# Mutational analysis of a minibinder against a ChrR-like cupin

The target is a ChrR-like cupin domain-containing protein from Actinomycetes.

Target sequence: MTQDIQILNVDEIEPVEVATGILRRRLPTTEWARGWMYDFAPGAEWPEVDVHDGEERYFVVSGEFIDRGHRLGPGSYVVFAPGSTHRPRTETGARMLGISILPR

Starting binder sequence: SDPNRPVRLRLRRRDGAGAGGPPVKEVQLPSEAEQRDMSRRELRVVARHAAERFREARERGYEPEADLTEEEFNRAVAELL

Here is the predicted structure of the unmutated complex.
């Protein structure tokens, strides 16, 4: 059964620690896009260079990420092309809301 | 089982283990649905983290609470590595 709208509160999703100080929440995912949310504790860094299989976007909800040589505070909107690389970190703690676009 | 629930391994501190720390610890992997959405690189990071947390708990005197849960966890980690 497919509904044309999905509504949830991200605070109701139980996170999973996927690396030291990094919590992941799965958001609604379709054949067109995957949704995810990451919370990084102060000082946390993704443990290796990450490579995007497709276009990825994220929005900084709170705190500040340091990524690809940029400091990205709340309201920052980032678009990564397929094949792009990065290794995000934070000094302060931060939350990002993300969408991975699946190729057609 | 529920594909949307995290995969969990519960560990209980052995009788006579050192003081400090909670009597039960839990090591998690993302749910089956979540794992399906993650890249191989993300899954490798997650699996290494879970294995490290499990090893650290055992070193501190914790042991798996239920055989079935341990078998499920070990399978999940093995599939990611």
């Amino acid at each position: 059964m497919t509904q044309d709208i999905q509504i949830l509160n991200v605070d109701e999703i139980e996170p999973v620690e996927v690396a030291t100080g990094i919590l992941r929440r799965r958001l609604p995912t379709t054949e067109w896009a995957r949704g995810w949310m990451y919370d990084f504790a102060p000082g946390a860094e993704w443990p290796e260079v990450d490579v995007h299989d497709g276009e990825e976007r994220y929005f900084v909800v709170s705190g500040e990420f340091i990524d690809r040589g940029h400091r990205l505070g709340p309201g920052s909107y980032v678009v990564f092309a397929p094949g792009s690389t990065h290794r995000p970190r934070t000094e302060t703690g931060a939350r990002m809301l993300g969408i991975s676009i699946l190729p057609r | 089982s529920d594909p949307n629930r995290p995969v969990r391994l519960r560990l209980r501190r052995r009788d006579g283990a050192g003081a400090g720390g909670p009597p039960v610890k839990e090591v998690q992997l993302p749910s089956e649905a979540e794992q399906r959405d993650m890249s191989r690189r993300e899954l490798r990071v997650v699996a290494r983290h879970a294995a490290e947390r499990f090893r650290e708990a055992r070193e501190r005197g914790y042991e798996p609470e239920a055989d079935l849960t341990e078998e499920e966890f070990n399978r999940a980690v093995a599939e990611l590595l």

None of these binders was made or tested; all structures and binding effects are computed predictions.

## R41I

R41I is predicted to weaken binding greatly. In the starting design, R41 on the binder's second helix lies against target V51 and forms a salt bridge with target D53. The variant has no reliable bound structure, but the short, branched, uncharged isoleucine probably cannot match arginine's reach or polar tip. The starting sequence remains the working design.

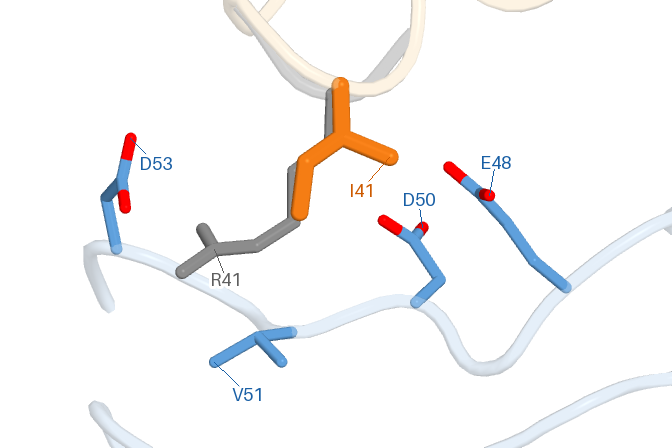
R41I overlaid on the earlier pose, with the old side chain gray, the new one orange, and target E48, D50, V51 and D53 blue. Only one of the repeated predictions is pictured each time, with dashes for its possible hydrogen bonds; a bond that most other predictions lack is treated as absent in the text.

## N4K and A33Y

The binder bearing N4K and A33Y is expected to stick less well than the working design. Its loop residue N4 has no stable target contact, while A33, on the first helix, grazes target R26. Tyrosine may be too bulky there, although the variant's placement is uncertain and neither mutation is isolated. Both are dropped.

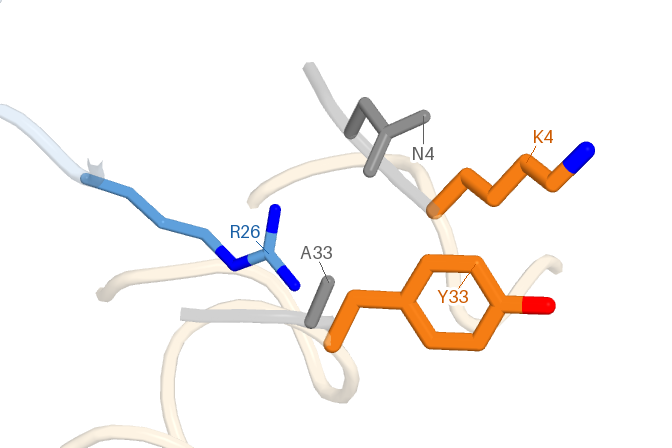
A33Y and N4K, shown with target R26.

## R8H, D37H and R44N

Together, R8H, D37H and R44N amount to a large predicted downgrade. R8, on the binder's first strand, pairs with target E14. D37, on its first helix, forms a salt bridge with target R26, a hydrogen bond with target T29 and a backbone hydrogen bond with target R34. Binder R44, on the second helix, has no lasting partner. Removing two paired charges plausibly explains the loss, but no dependable pose confirms this.

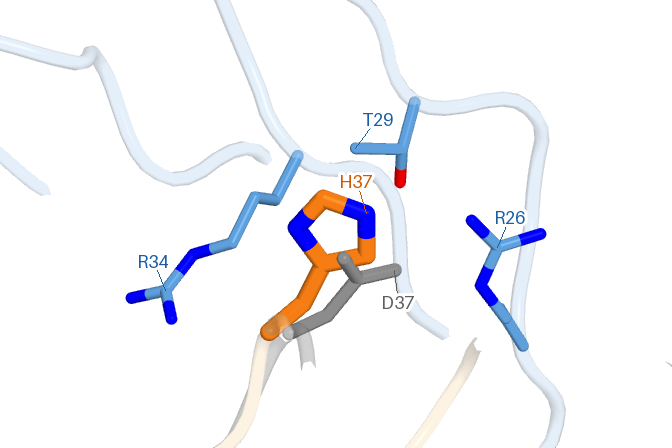
D37H overlaid on the earlier pose, with target R26, T29 and R34.

## S39T and R44F

S39T with R44F strengthens modelled binding, and this variant becomes the working design. In the binder loop between the helices, S39 brushes target R34 and D53, whereas T39 brushes only the latter. The new F44 just reaches target E48.

Elsewhere, binder A33 gains a backbone hydrogen bond to target R26. However, binder R41 loses its salt bridge to target D53, and binder E42 gives up a hydrogen bond to target Y38 and sits near the like charges of target D50 and E56. These mixed changes do not readily explain the gain.

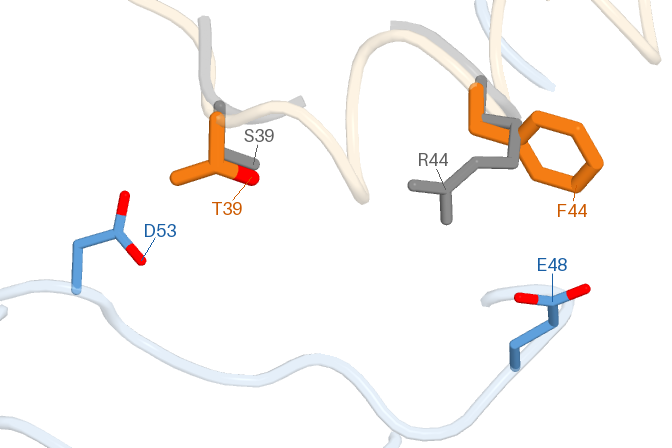
S39T and R44F, shown with target E48 and D53.

## R41K

With R41K, the binder is predicted to hold the target far less well than the working design does. Binder R41 still rests against target V51 beforehand, and the lysine variant cannot be placed with confidence. Since lysine keeps the positive charge, the position appears to need arginine's length or its flat guanidinium group.

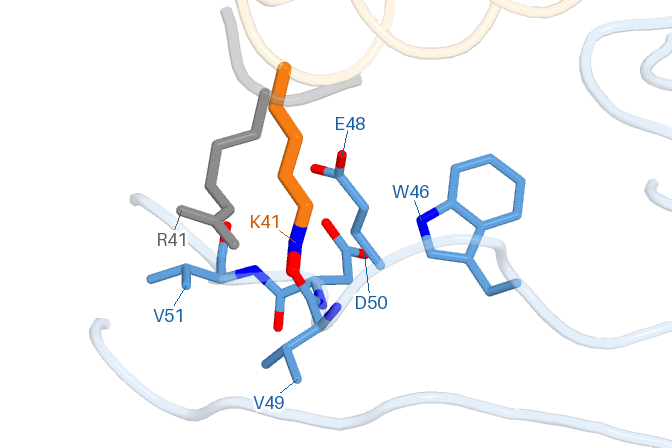
R41K, shown with target W46, E48, V49, D50 and V51.

## H49V

H49V is a severe downgrade to computed binding. On the binder's second helix, H49 lies across target E17, V18, A19 and T20, where a strand runs into a loop. No convincing complex emerges with valine, which is probably too short to cover the same stretch.

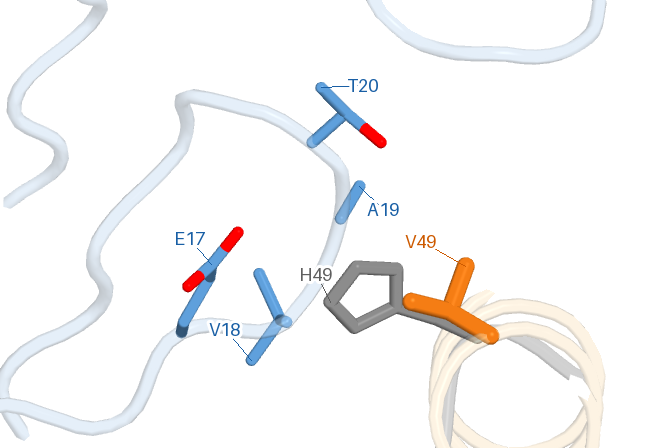
H49V overlaid on the earlier pose, with target E17, V18, A19 and T20.

## R48K

R48K sharply weakens predicted binding. R48, on the binder's second helix, forms a salt bridge with E48 in a target loop, whereas lysine makes no persistent target contact. Arginine reaches farther and can offer a carboxylate paired hydrogen bonds, which may be why charge alone does not suffice.

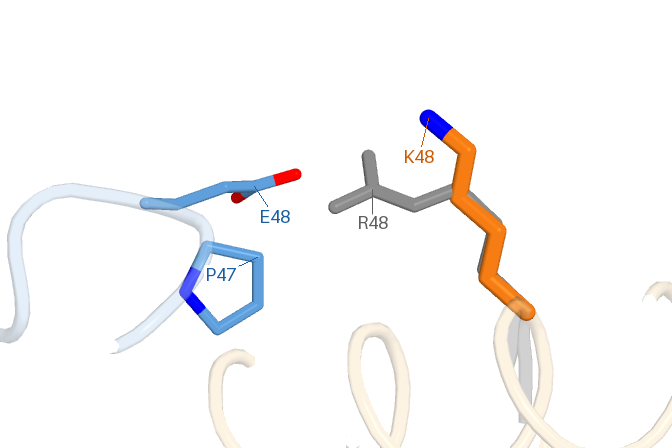
R48K, shown with target P47 and E48.

## P30W

The binder carrying P30W is expected to stick much more poorly than the working design. Its loop residue P30 makes a compact nonpolar contact with V16 on a target strand. Tryptophan leaves the binding mode unresolved; it may crowd this spot while also removing proline's restraint on the backbone.

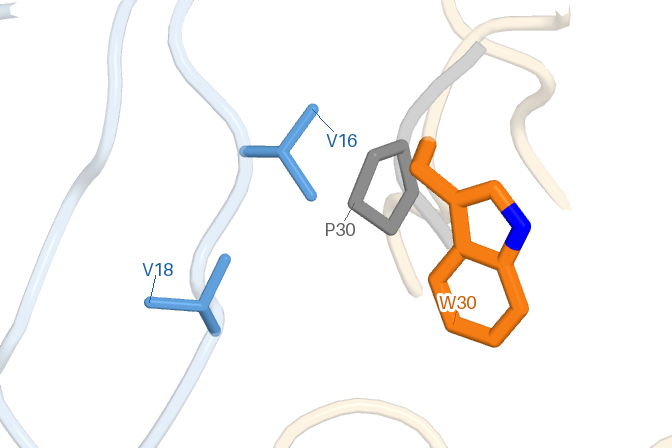
P30W overlaid on the earlier pose, with target V16 and V18.

## R41W

R41W ranks as a major downgrade in modelled binding. Arginine's contact with target V51 gives way to a complex with no well-defined arrangement. Taken with isoleucine and lysine, tryptophan suggests that neither nonpolar bulk nor charge alone replaces arginine beside this acidic part of the target.

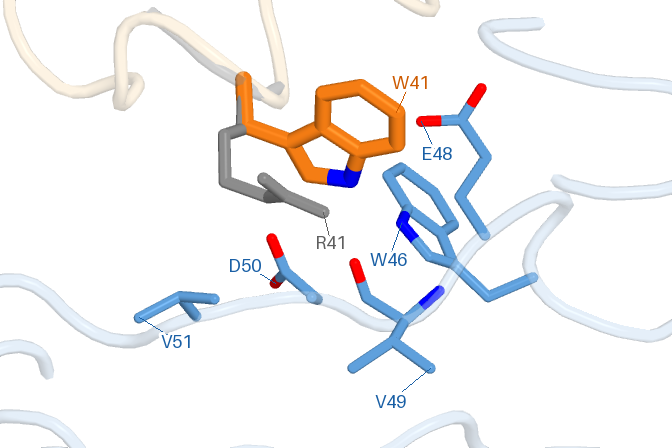
R41W overlaid on the earlier pose, with target W46, E48, V49, D50 and V51.

## A33L and F44L

A33L with F44L is predicted to weaken binding severely. In the working design, A33 sits against target R26 and shares a backbone hydrogen bond with it, while F44 only skims target E48. The variant has no trustworthy pose. As with tyrosine, crowding at binder position 33 is plausible, but F44L may also contribute.

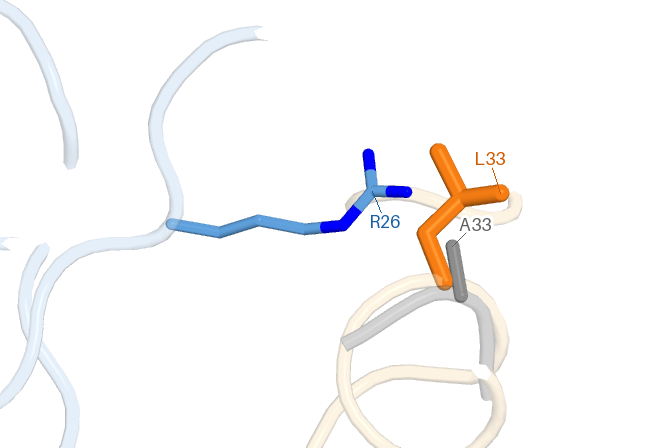
A33L overlaid on the earlier pose, with target R26.

## E34D

The binder bearing E34D is computed to stick better than the working design, and replaces it. On the binder's first helix, both acids lie against target R24 and R26 and form a salt bridge with the former. Binder V45 gains contact with target E48, while binder A33 loses its backbone hydrogen bond. Aspartate, one methylene shorter, may hold the same ion pair with less flexibility to lose.

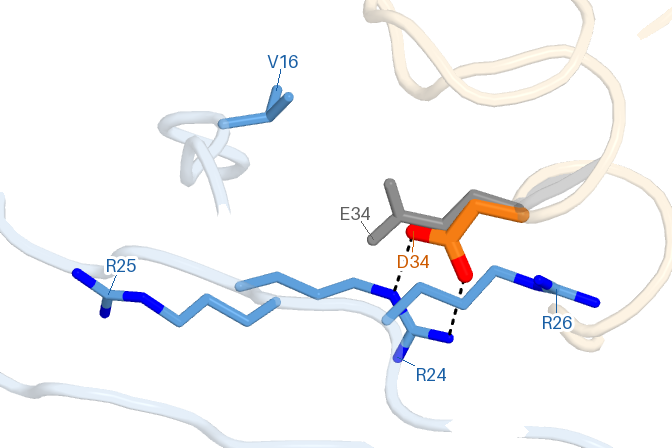
E34D, shown with target V16, R24, R25 and R26.

## Q28V, R40E and F44R

Q28V, R40E and F44R together are a predicted upgrade, and all three enter the working design. On the binder's second strand, Q28 only grazes target E14, P15 and V16, whereas valine settles against target V16. Binder position 40, on the second helix, has no steady partner before or after, and the restored R44 gives up a marginal contact with target E48. Binder T39 loses contact with target D53, and binder H49 loses a hydrogen bond to target E17. The nonpolar pairing of valines could explain the gain, but no variant isolates it.

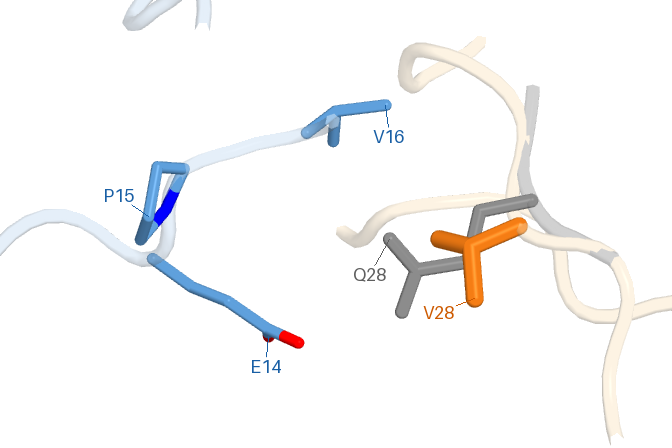
Q28V, shown with target E14, P15 and V16.

## R8N and V46F

R8N with V46F greatly weakens computed binding. Asparagine loses the salt bridge to target E14. On the binder's second helix, V46 touches target V18, and phenylalanine extends to target V16 as well. Binder P6, P30 and D34 lose their packing against target E14, V16 and R24, respectively, and new contacts from binder N4 and E42 apparently do not compensate. The missing charge, displacement by the larger ring, or both could be responsible.

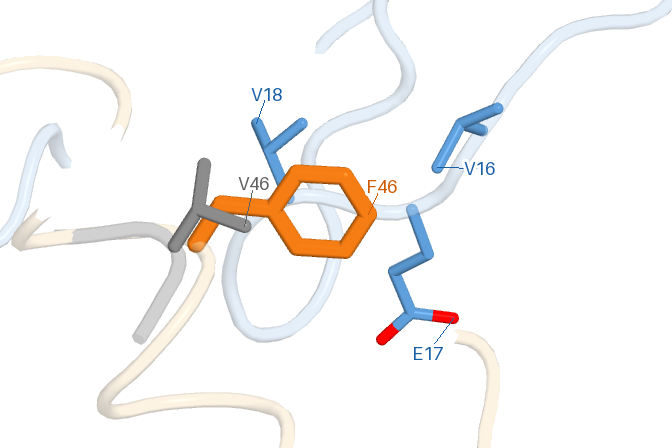
V46F, shown with target V16, E17 and V18.

## A33I, D37N and R41D

With A33I, D37N and R41D, the binder is predicted to stick far worse than the working design. Beforehand, binder A33 and D37 both meet target R26, and binder R41 now pairs with target E48 while touching target V51. The variant's pose is uncertain, but each mutation could cost something: isoleucine adds bulk, asparagine removes a salt-bridging charge, and aspartate brings an acid toward an acidic loop.

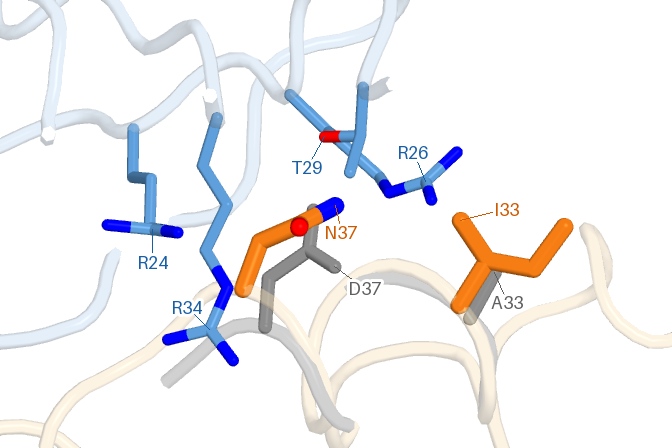
D37N and A33I overlaid on the earlier pose, with target R24, R26, T29 and R34.

## G21S, E40R and H49S

The combination of G21S, E40R and H49S is a steep downgrade in expected binding. Neither binder G21, in a loop, nor binder E40 holds a target contact, whereas binder H49 covers target E17, V18 and A19. No reliable complex results. Loss of the histidine ring is the likeliest cause, given the similar outcome of H49V alone.

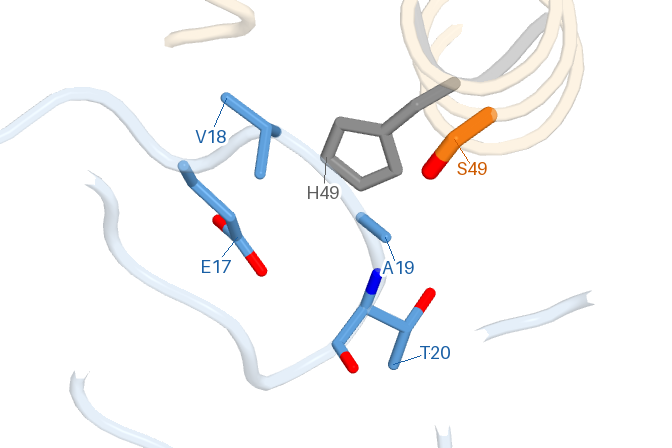
H49S, shown with target E17, V18, A19 and T20.

## D34E and D37E

D34E with D37E weakens predicted binding, so both aspartates stay. The longer acids keep their salt bridges to target R24 and R26, and binder E37 still hydrogen bonds to target T29. However, it loses both packing and the backbone hydrogen bond with target R34, and binder A33 parts from target R26. Binder N4 gains a hydrogen bond to target R26 and binder E42 a salt bridge to target R34, apparently too little to compensate. Shorter acids may seat the first helix more closely.

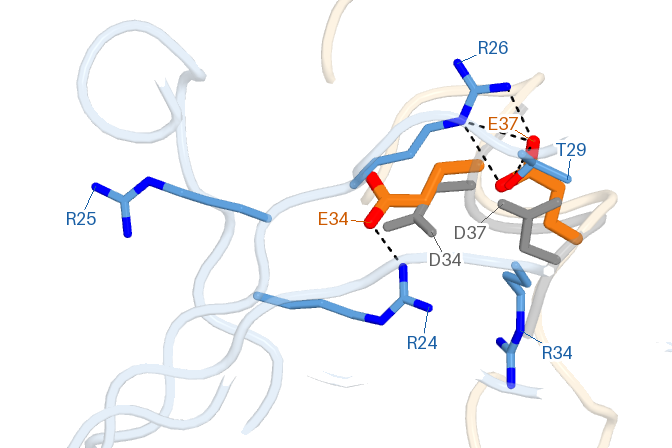
D37E and D34E, shown with target R24, R25, R26, T29 and R34.

## The design with Q28V, E34D, S39T and R40E

The best design overall carries these four mutations and is predicted to bind far better than the start.

Final binder sequence: SDPNRPVRLRLRRRDGAGAGGPPVKEVVLPSEADQRDMTERELRVVARHAAERFREARERGYEPEADLTEEEFNRAVAELL

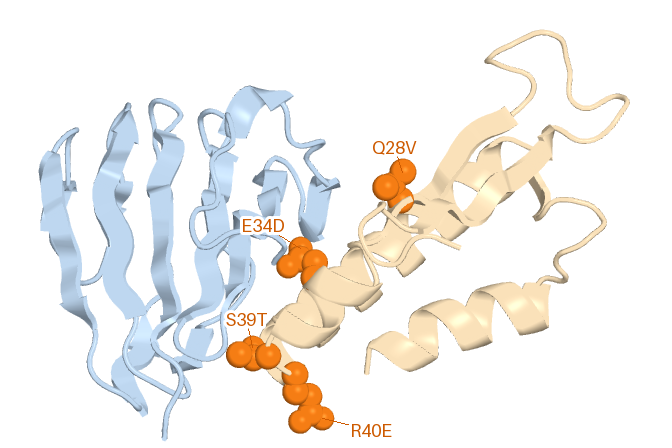
The whole final complex, with the target pale blue, the binder pale orange and side chains that differ from the start as orange spheres.

The predictions favor a binder that matches two oppositely charged patches. Short acids at binder positions 34 and 37 suit target R24 and R26, while arginines at binder positions 41 and 48 suit the acidic loop around target E48. Binder R8 adds a salt bridge to target E14, though its contribution is never isolated.

Around target V16 and V18, the models favor compact nonpolar residues, namely binder V28, P30 and V46, with the ring of binder H49 covering target E17 to A19. Binder V45 rests against target W46 to E48 and binder M38 against target R24, but neither is varied.

The predictions argue most clearly against replacing binder R41 or R48, even with lysine, shrinking H49, or putting tryptophan at position 30. Combined mutations also caution against enlarging binder A33 or V46 and against neutralizing or lengthening D37.